# Fitting a helical minibinder to nitric oxide dioxygenase

The site on this nitric oxide dioxygenase from Neisseriales posed a problem of mixed chemistry: its helices displayed nonpolar side chains among polar and charged ones. A binder had to cover the former while leaving the latter with water or suitable partners.

Target sequence: MNDTQIDLVQHAWDQLSYNRDQFTLDIYDALFRLDPGLRPMFNLPPERLSQNLGRTLNTILTSLHDLDSIRFVIIGLGVQHYRYGVKPEHFAVLKAALTEVLQQHLGAQLTPELAEAWSQAYDLIATLMQQGLAQAAQRQQSAD

Starting binder, 63 residues: LSAAQKEGIRFFNREFKKLFPRKVKEAREEGKANGEDPEEAAERAKKRLIRLYYKELLLFINN

Modelled complex:
Amino acid sequence: MNDTQIDLVQHAWDQLSYNRDQFTLDIYDALFRLDPGLRPMFNLPPERLSQNLGRTLNTILTSLHDLDSIRFVIIGLGVQHYRYGVKPEHFAVLKAALTEVLQQHLGAQLTPELAEAWSQAYDLIATLMQQGLAQAAQRQQSAD
Amino acid sequence: LSAAQKEGIRFFNREFKKLFPRKVKEAREEGKANGEDPEEAAERAKKRLIRLYYKELLLFINN
């Protein structure tokens, strides 16, 4: 991911942050529509889930120019989510949900260049999350 | 805090403890190279990193 792509994502996020709670609420609605079997993994009211995702996205996306500082947070979140039952295949479903909601909120502003930048940002975050999942899984296996 | 939150935070604290002195050293060296007081540059970096630490720590608590 290059600096131009990071700038594109951050600019779009600034625009989306005006309506952030609805944007992240729509992500959860799309996620549960695409895979209803995921719904039991979440025990919070939708508004709380939306607010938590919005804060997480804001912290990560505003820090992309300083990956050295943010990567360990993302890996640590992966370690945490292992206990919640998150599996690698879940990241493809979440990516599809995010892509749909981006199109819904941005419309024509979601240019091919911006869509590619978002896809690469998501893949970077998902890769780091999965490193955390794998680390937690290895620790569990060693304790057995 | 749940066991899941504690495990994520333990990992994060371990890595941040390694990151902190390296980033402060980098800031001191950059300040010196730019003609700034290296200890003032280091103190700015420490304050920034402490704010960042607490902002990032909240992500584990809120998830």

In the starting design, two binder helices lay across a patch formed by the target's Phe72, Val73, Ile75, Gly76, Leu77 and Val79, with salt bridges to its Asp66, Asp68 and Arg83. All structures and binding outcomes here were computed, and none was measured. Each candidate was made by mutating the running best, initially the starting binder.

## Phe12 to Val

Mutating Phe12 to Val seemed to hurt predicted binding badly. Both side chains reached from helix 1 to the target's Val73, so the contacts did not explain the loss. Valine's smaller surface and poorer helix-forming tendency may have contributed.

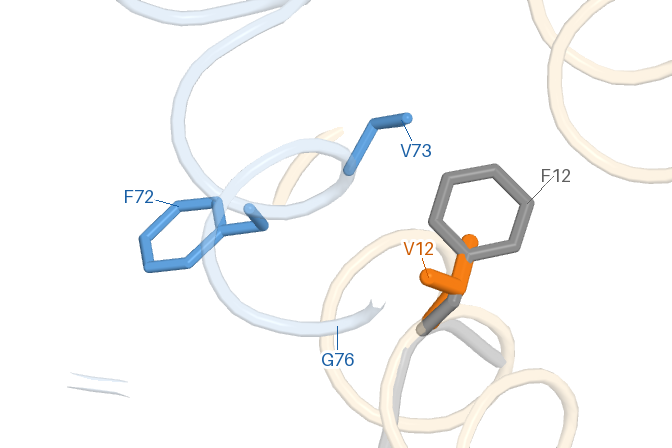
Phe12 to Val, with the old side chain in gray, the new one in orange, and target residues Phe72, Val73 and Gly76 in blue. In every panel, a dashed line is a polar contact in that particular model; some don't hold up in repeat predictions, and the text doesn't count them.

## Gly8 to Tyr and Asn63 to His

When Gly8 became Tyr and Asn63 became His, predicted binding fell sharply. Gly8, in helix 1, had grazed the target's Gly76, Val79 and Gln80. The terminal Asn63 had hydrogen-bonded to target Thr56 and Tyr84 and rested against His81. The variant could not be placed reliably, and the two effects could not be separated.

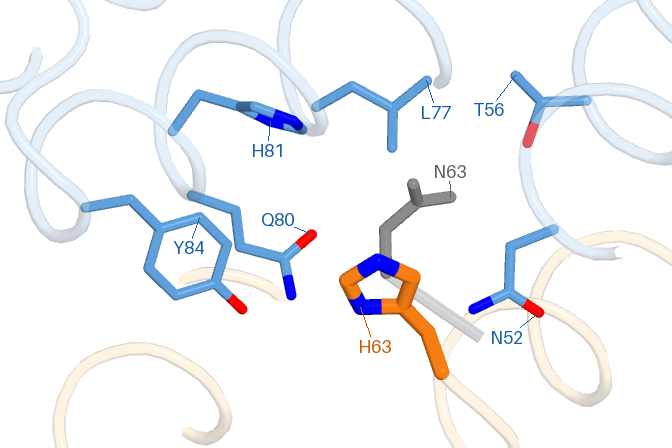
Asn63 to His, with target residues including Thr56, His81 and Tyr84.

## Phe12 to Met

The Phe12 to Met variant was predicted to bind far less strongly than the running best. Methionine still touched target Val73, as valine had. Since neither nonpolar replacement sufficed, the position probably benefited from a broad, rigid ring.

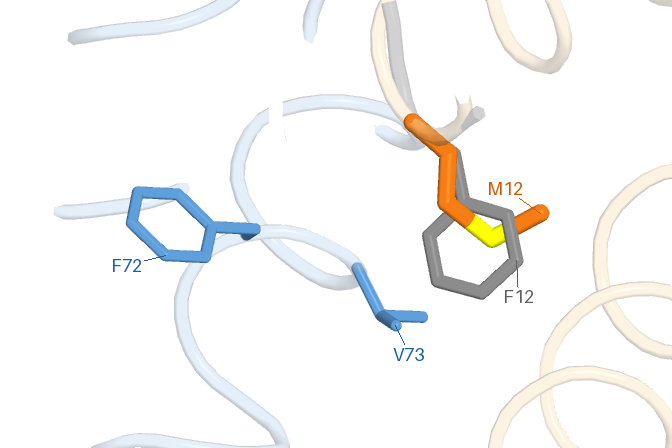
Phe12 to Met, beside target Phe72 and Val73.

## Gly8 to His

With Gly8 changed to His, the binder was expected to underperform the running best by a wide margin. No dependable arrangement of the complex emerged. Glycine's lack of a side chain may have let helix 1 approach target Gly76 and Val79, leaving no room for histidine or tyrosine.

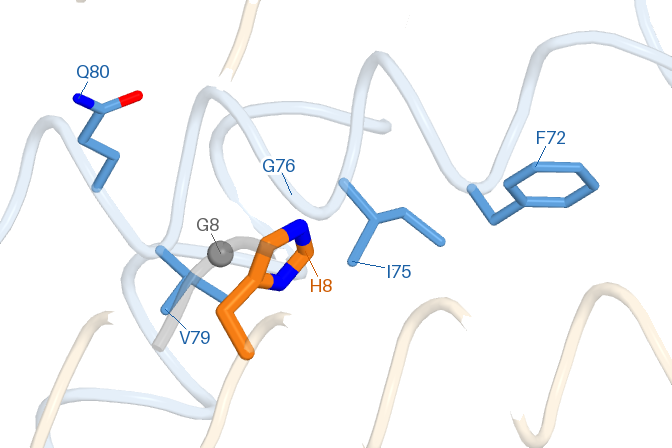
Gly8 to His, with target residues including Gly76, Val79 and Gln80.

## Phe60 to Asp

Phe60 to Asp was strongly unfavorable to modelled binding. From helix 2, Phe60 had covered the target's Val73, Gly76 and Leu77 and made a backbone hydrogen bond to its Gln80. The variant's placement was uncertain, but burying a carboxylate against that nonpolar surface would probably have been costly.

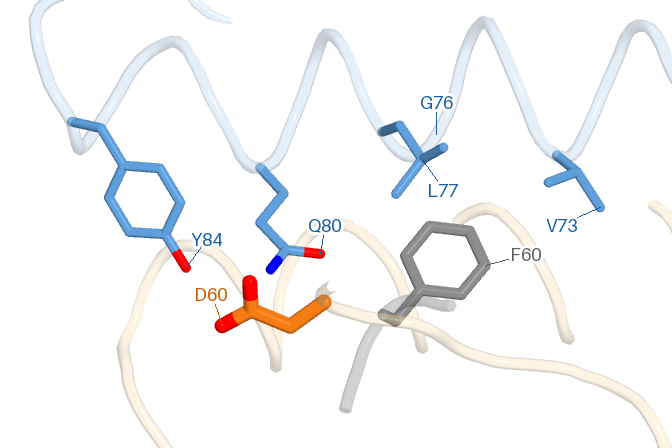
Phe60 to Asp, overlaid on the earlier design's pose, with target residues including Val73, Gly76 and Leu77.

## Phe11 to Tyr and Asn62 to Leu

Together, Phe11 to Tyr and Asn62 to Leu seemed to help predicted binding, and both entered the running best. In helix 1, Tyr11 retained the contacts with target Phe72, Ile75, Gly76, Val79 and Gln135. At the end of helix 2, Leu62 kept a backbone hydrogen bond to target Asn52 and added packing against that residue and Arg55. Leucine can rest on the carbon portions of such polar side chains, although neither mutation was tested alone.

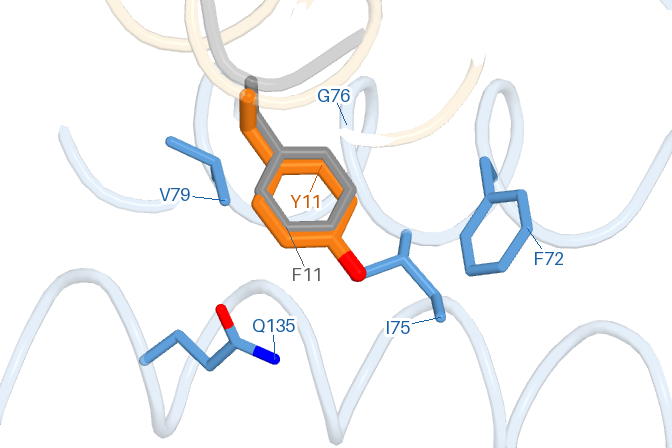
Phe11 to Tyr, among target Phe72, Ile75, Gly76, Val79 and Gln135.

## Leu49 to Val

When Leu49 became Val, predicted binding stayed about level, and the mutation was not kept. This helix 2 leucine had only brushed target Ser69, and valine made no consistent contact. The accompanying loss of a salt bridge from binder Arg48 to target Asp66 apparently mattered little.

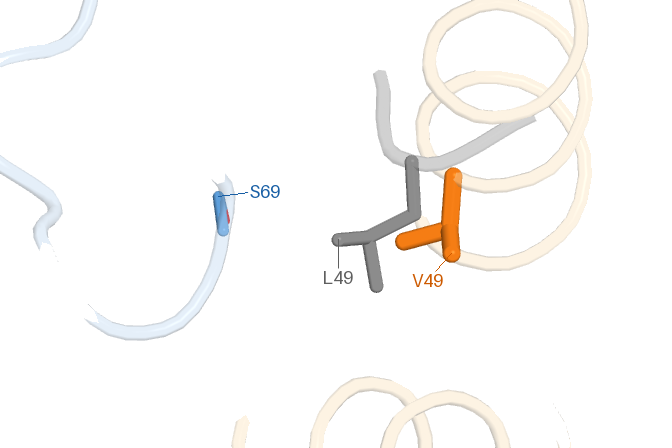
Leu49 to Val, near target Ser69.

## Leu59 to Pro

The Leu59 to Pro variant was computed to bind much more weakly than the running best. Leu59 had nestled against target Thr56, Thr59, Val73 and Leu77. Proline held none of these contacts, and the binder shifted, losing the salt bridge from its Glu7 to target Arg83. Lacking a backbone amide hydrogen, proline probably also distorted helix 2.

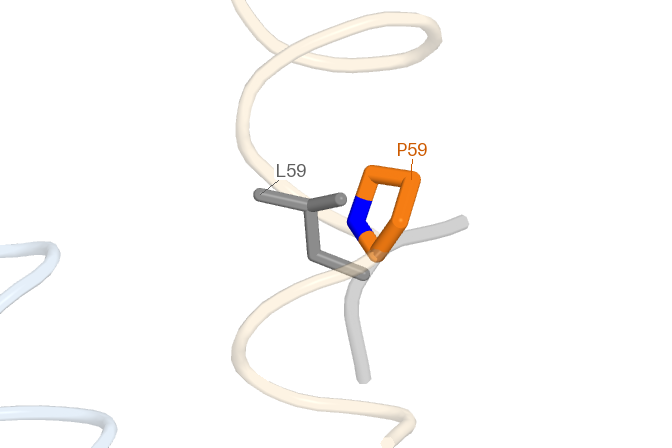
Leu59 to Pro, with the old binder superimposed on the new pose.

## Phe60 to Ser

With Phe60 changed to Ser, the binder fell far behind the running best in predicted affinity. As with aspartate, its position on the target was unresolved. Serine is uncharged, so the shared problem was probably the loss of nonpolar bulk over target Val73, Gly76 and Leu77.

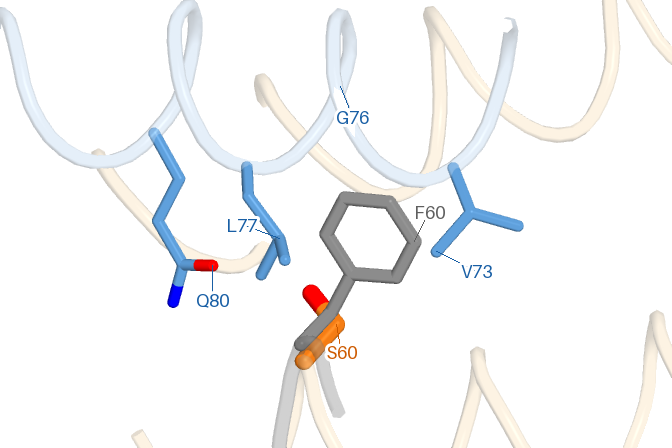
Phe60 to Ser, with target Val73, Gly76, Leu77 and Gln80.

## Glu15 to Trp

Glu15 to Trp, in helix 1, was highly unfavorable to predicted binding. Tryptophan leaned on target Phe72, as glutamate had, but binder Tyr11 lost its own contact with that ring. The bulky indole may have disturbed existing packing.

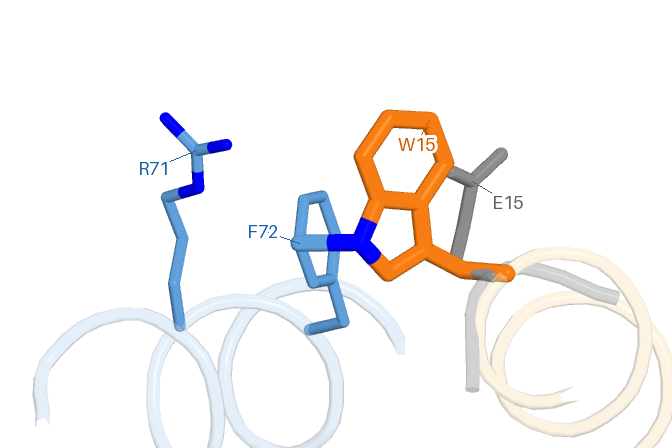
Glu15 to Trp, beside target Arg71 and Phe72.

## Arg10 to Tyr

Arg10 to Tyr seemed to hurt modelled binding severely. Arg10, in helix 1, had sat near the like charge of target Arg139, which tyrosine only skimmed. However, binder Tyr11 gained contact with Arg139 and lost target Phe72 and Ile75. That rearrangement may have outweighed any relief of repulsion.

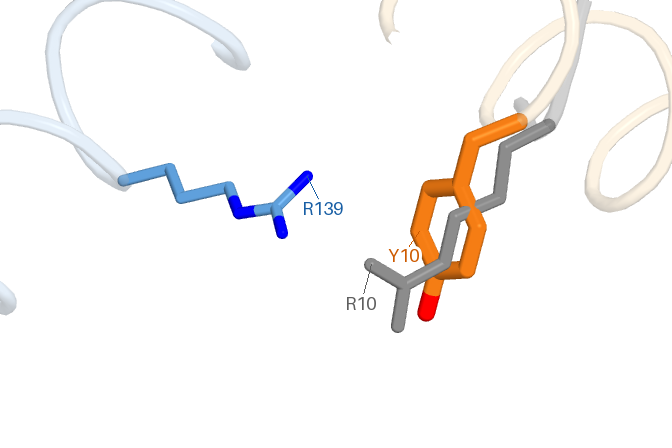
Arg10 to Tyr, near target Arg139.

## Glu7 to Gln and Tyr11 to Phe

When Glu7 became Gln and Tyr11 reverted to Phe, predicted binding hardly moved, and neither mutation was retained. Position 7, in helix 1, traded its salt bridge with target Arg83 for packing against Val79, while Phe11 had the same partners as tyrosine. This hinted that Leu62 had supplied the earlier gain, though the present mutations could have offset each other.

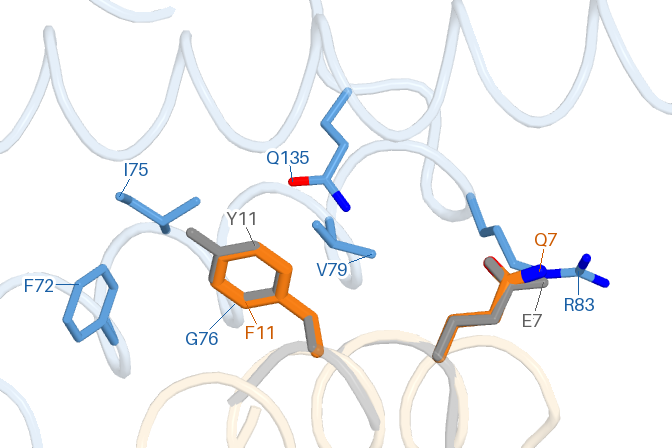
Glu7 to Gln and Tyr11 to Phe, with target residues including Phe72, Val79, Arg83 and Gln135.

## Phe60 to Ile and Leu62 to Tyr

The variant combining Phe60 to Ile with Leu62 to Tyr was predicted to bind far more weakly than the running best. Ile60 reached target Val73 and Leu77 but missed Gly76, where a flat ring could lie close to the backbone. Tyr62 kept its backbone hydrogen bond to target Asn52 but stopped packing against it. Either loss could have mattered.

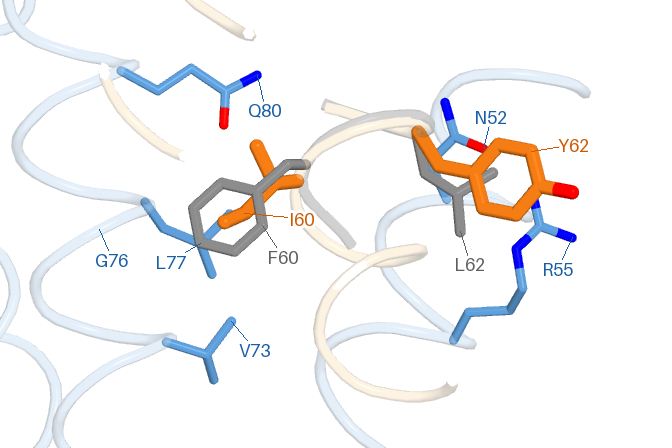
Phe60 to Ile and Leu62 to Tyr, with target residues including Asn52, Arg55, Val73 and Gly76.

## Glu56 to Gln

With Glu56 changed to Gln, the binder was predicted to outbind the running best, and replaced it. This helix 2 residue still lay against target Ile70 and Val73, and now also hydrogen-bonded to the backbone of target Ser69. An amide can donate a hydrogen bond where a carboxylate cannot, and was probably easier to bury beside nonpolar groups.

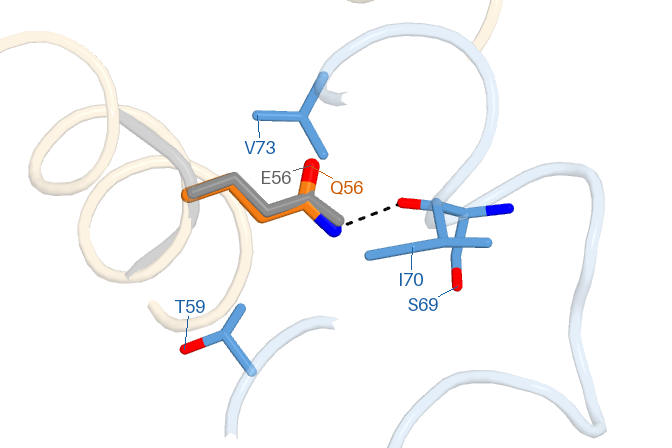
Glu56 to Gln, with target Thr59, Ser69, Ile70 and Val73.

## Glu15 to Leu

Glu15 to Leu was unfavorable to computed binding. Leucine preserved the contact with target Phe72, but binder Ala4 and Glu7 stopped packing against target Gln80 and Arg83, respectively. The cause was unclear, although this result and the tryptophan one suggested that a polar tip suited the position.

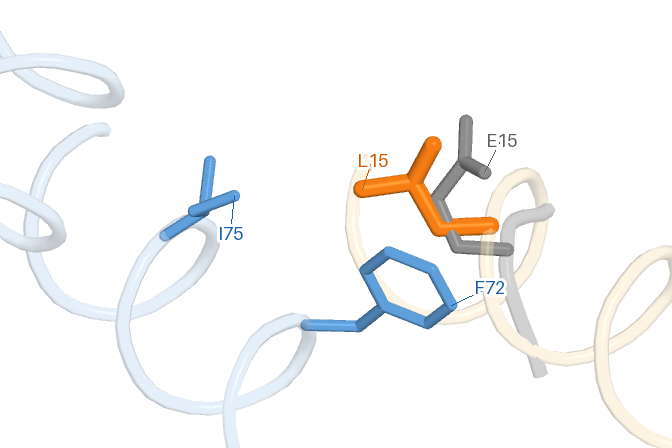
Glu15 to Leu, beside target Phe72 and Ile75.

## Leu59 to Phe

Leu59 to Phe seemed to damage predicted binding greatly. The ring retained target Thr59, Val73 and Leu77 but lost Thr56, while binder Leu62 no longer packed against target Asn52 and Arg55. Taken with proline, this suggested that the position depended on leucine's particular shape.

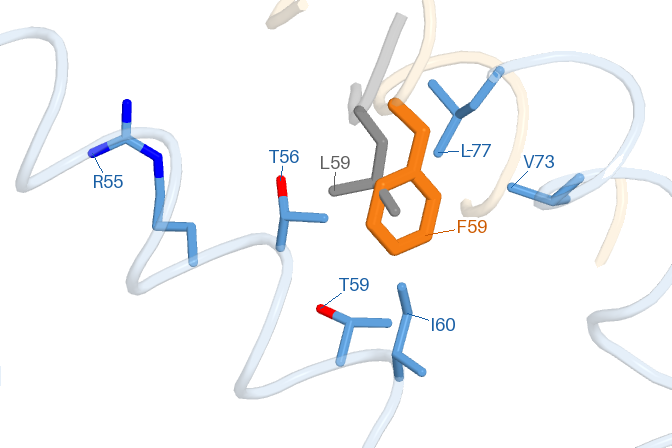
Leu59 to Phe, among target residues including Thr56, Thr59, Val73 and Leu77.

## Lys23 to Val and Phe60 to Ser

When Lys23 became Val and Phe60 became Ser, predicted binding dropped steeply. Val23, in helix 1, gave up a salt bridge to target Asp66. Ser60 kept the backbone hydrogen bond to target Gln80 but none of the ring's packing. Serine alone had already been very costly, so valine's effect remained unknown.

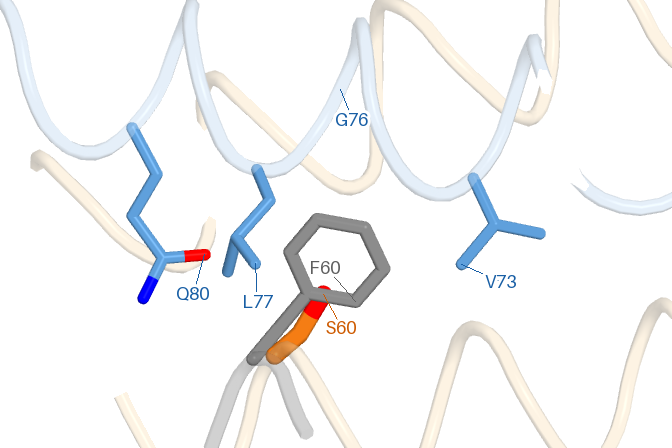
Phe60 to Ser, shown against target Val73, Gly76, Leu77 and Gln80.

## Leu19 to Phe

The Leu19 to Phe variant was predicted to bind more strongly than the running best, and was kept. Leucine, in helix 1, had scarcely reached target Asp68 and Ser69, whereas phenylalanine settled against both and against Phe72. Binder Phe16 also gained contact with target Phe72, suggesting that the larger side chain helped complete an aromatic cluster.

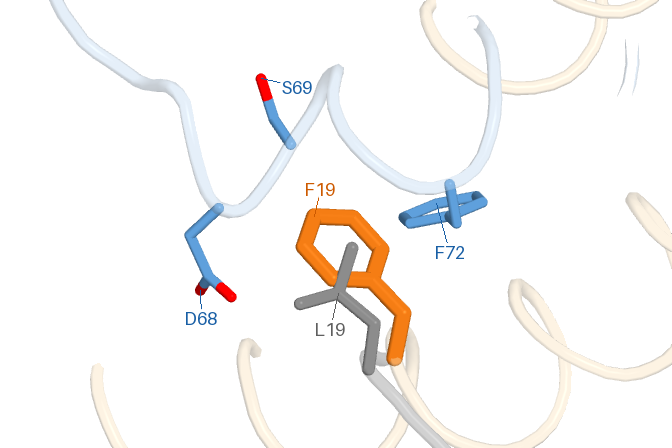
Leu19 to Phe, with target Asp68, Ser69 and Phe72.

## The overall best design

The best design carried Phe11 to Tyr, Leu19 to Phe, Glu56 to Gln and Asn62 to Leu. Its interface was modelled with confidence, and its predicted binding was far better than that of the starting binder.

Final sequence: LSAAQKEGIRYFNREFKKFFPRKVKEAREEGKANGEDPEEAAERAKKRLIRLYYKQLLLFILN

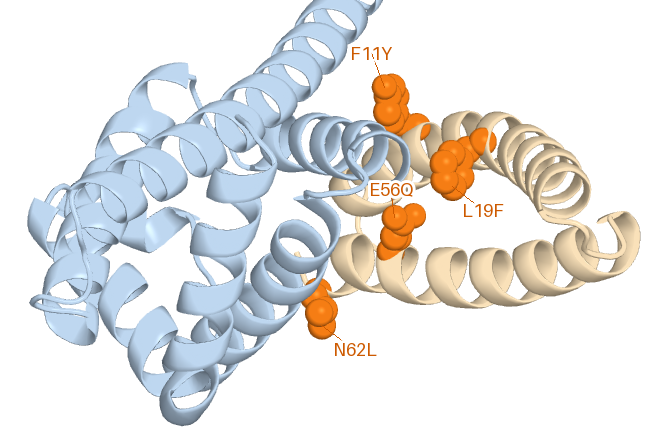
The final complex, with the target in pale blue, the binder in pale orange and the side chains that differ from the start as orange spheres.

## What this target wanted from a binder

At the center of the interface, the predictions favored aromatic rings over the target's nonpolar patch: Phe or Tyr at binder position 11, and Phe at 12 and 60. They also favored leucine at 59, against target Thr56, Thr59 and Leu77, and glycine at 8, where space appeared tight.

Around that core, they favored a binder with Phe19 reaching target Phe72, a neutral Gln56 bonding to the backbone of target Ser69, and probably Leu62 against target Asn52 and Arg55. Salt bridges to target Asp68 and Arg83 bordered the final interface, though the latter appeared replaceable.

The predictions argued against small or charged residues at binder position 60, aliphatic replacements at 12, bulk at 8, proline or a large ring at 59, nonpolar replacements for Glu15, and tyrosine at 10. Added nonpolar surface seemed to pay where it extended the interface while leaving the central packing largely intact.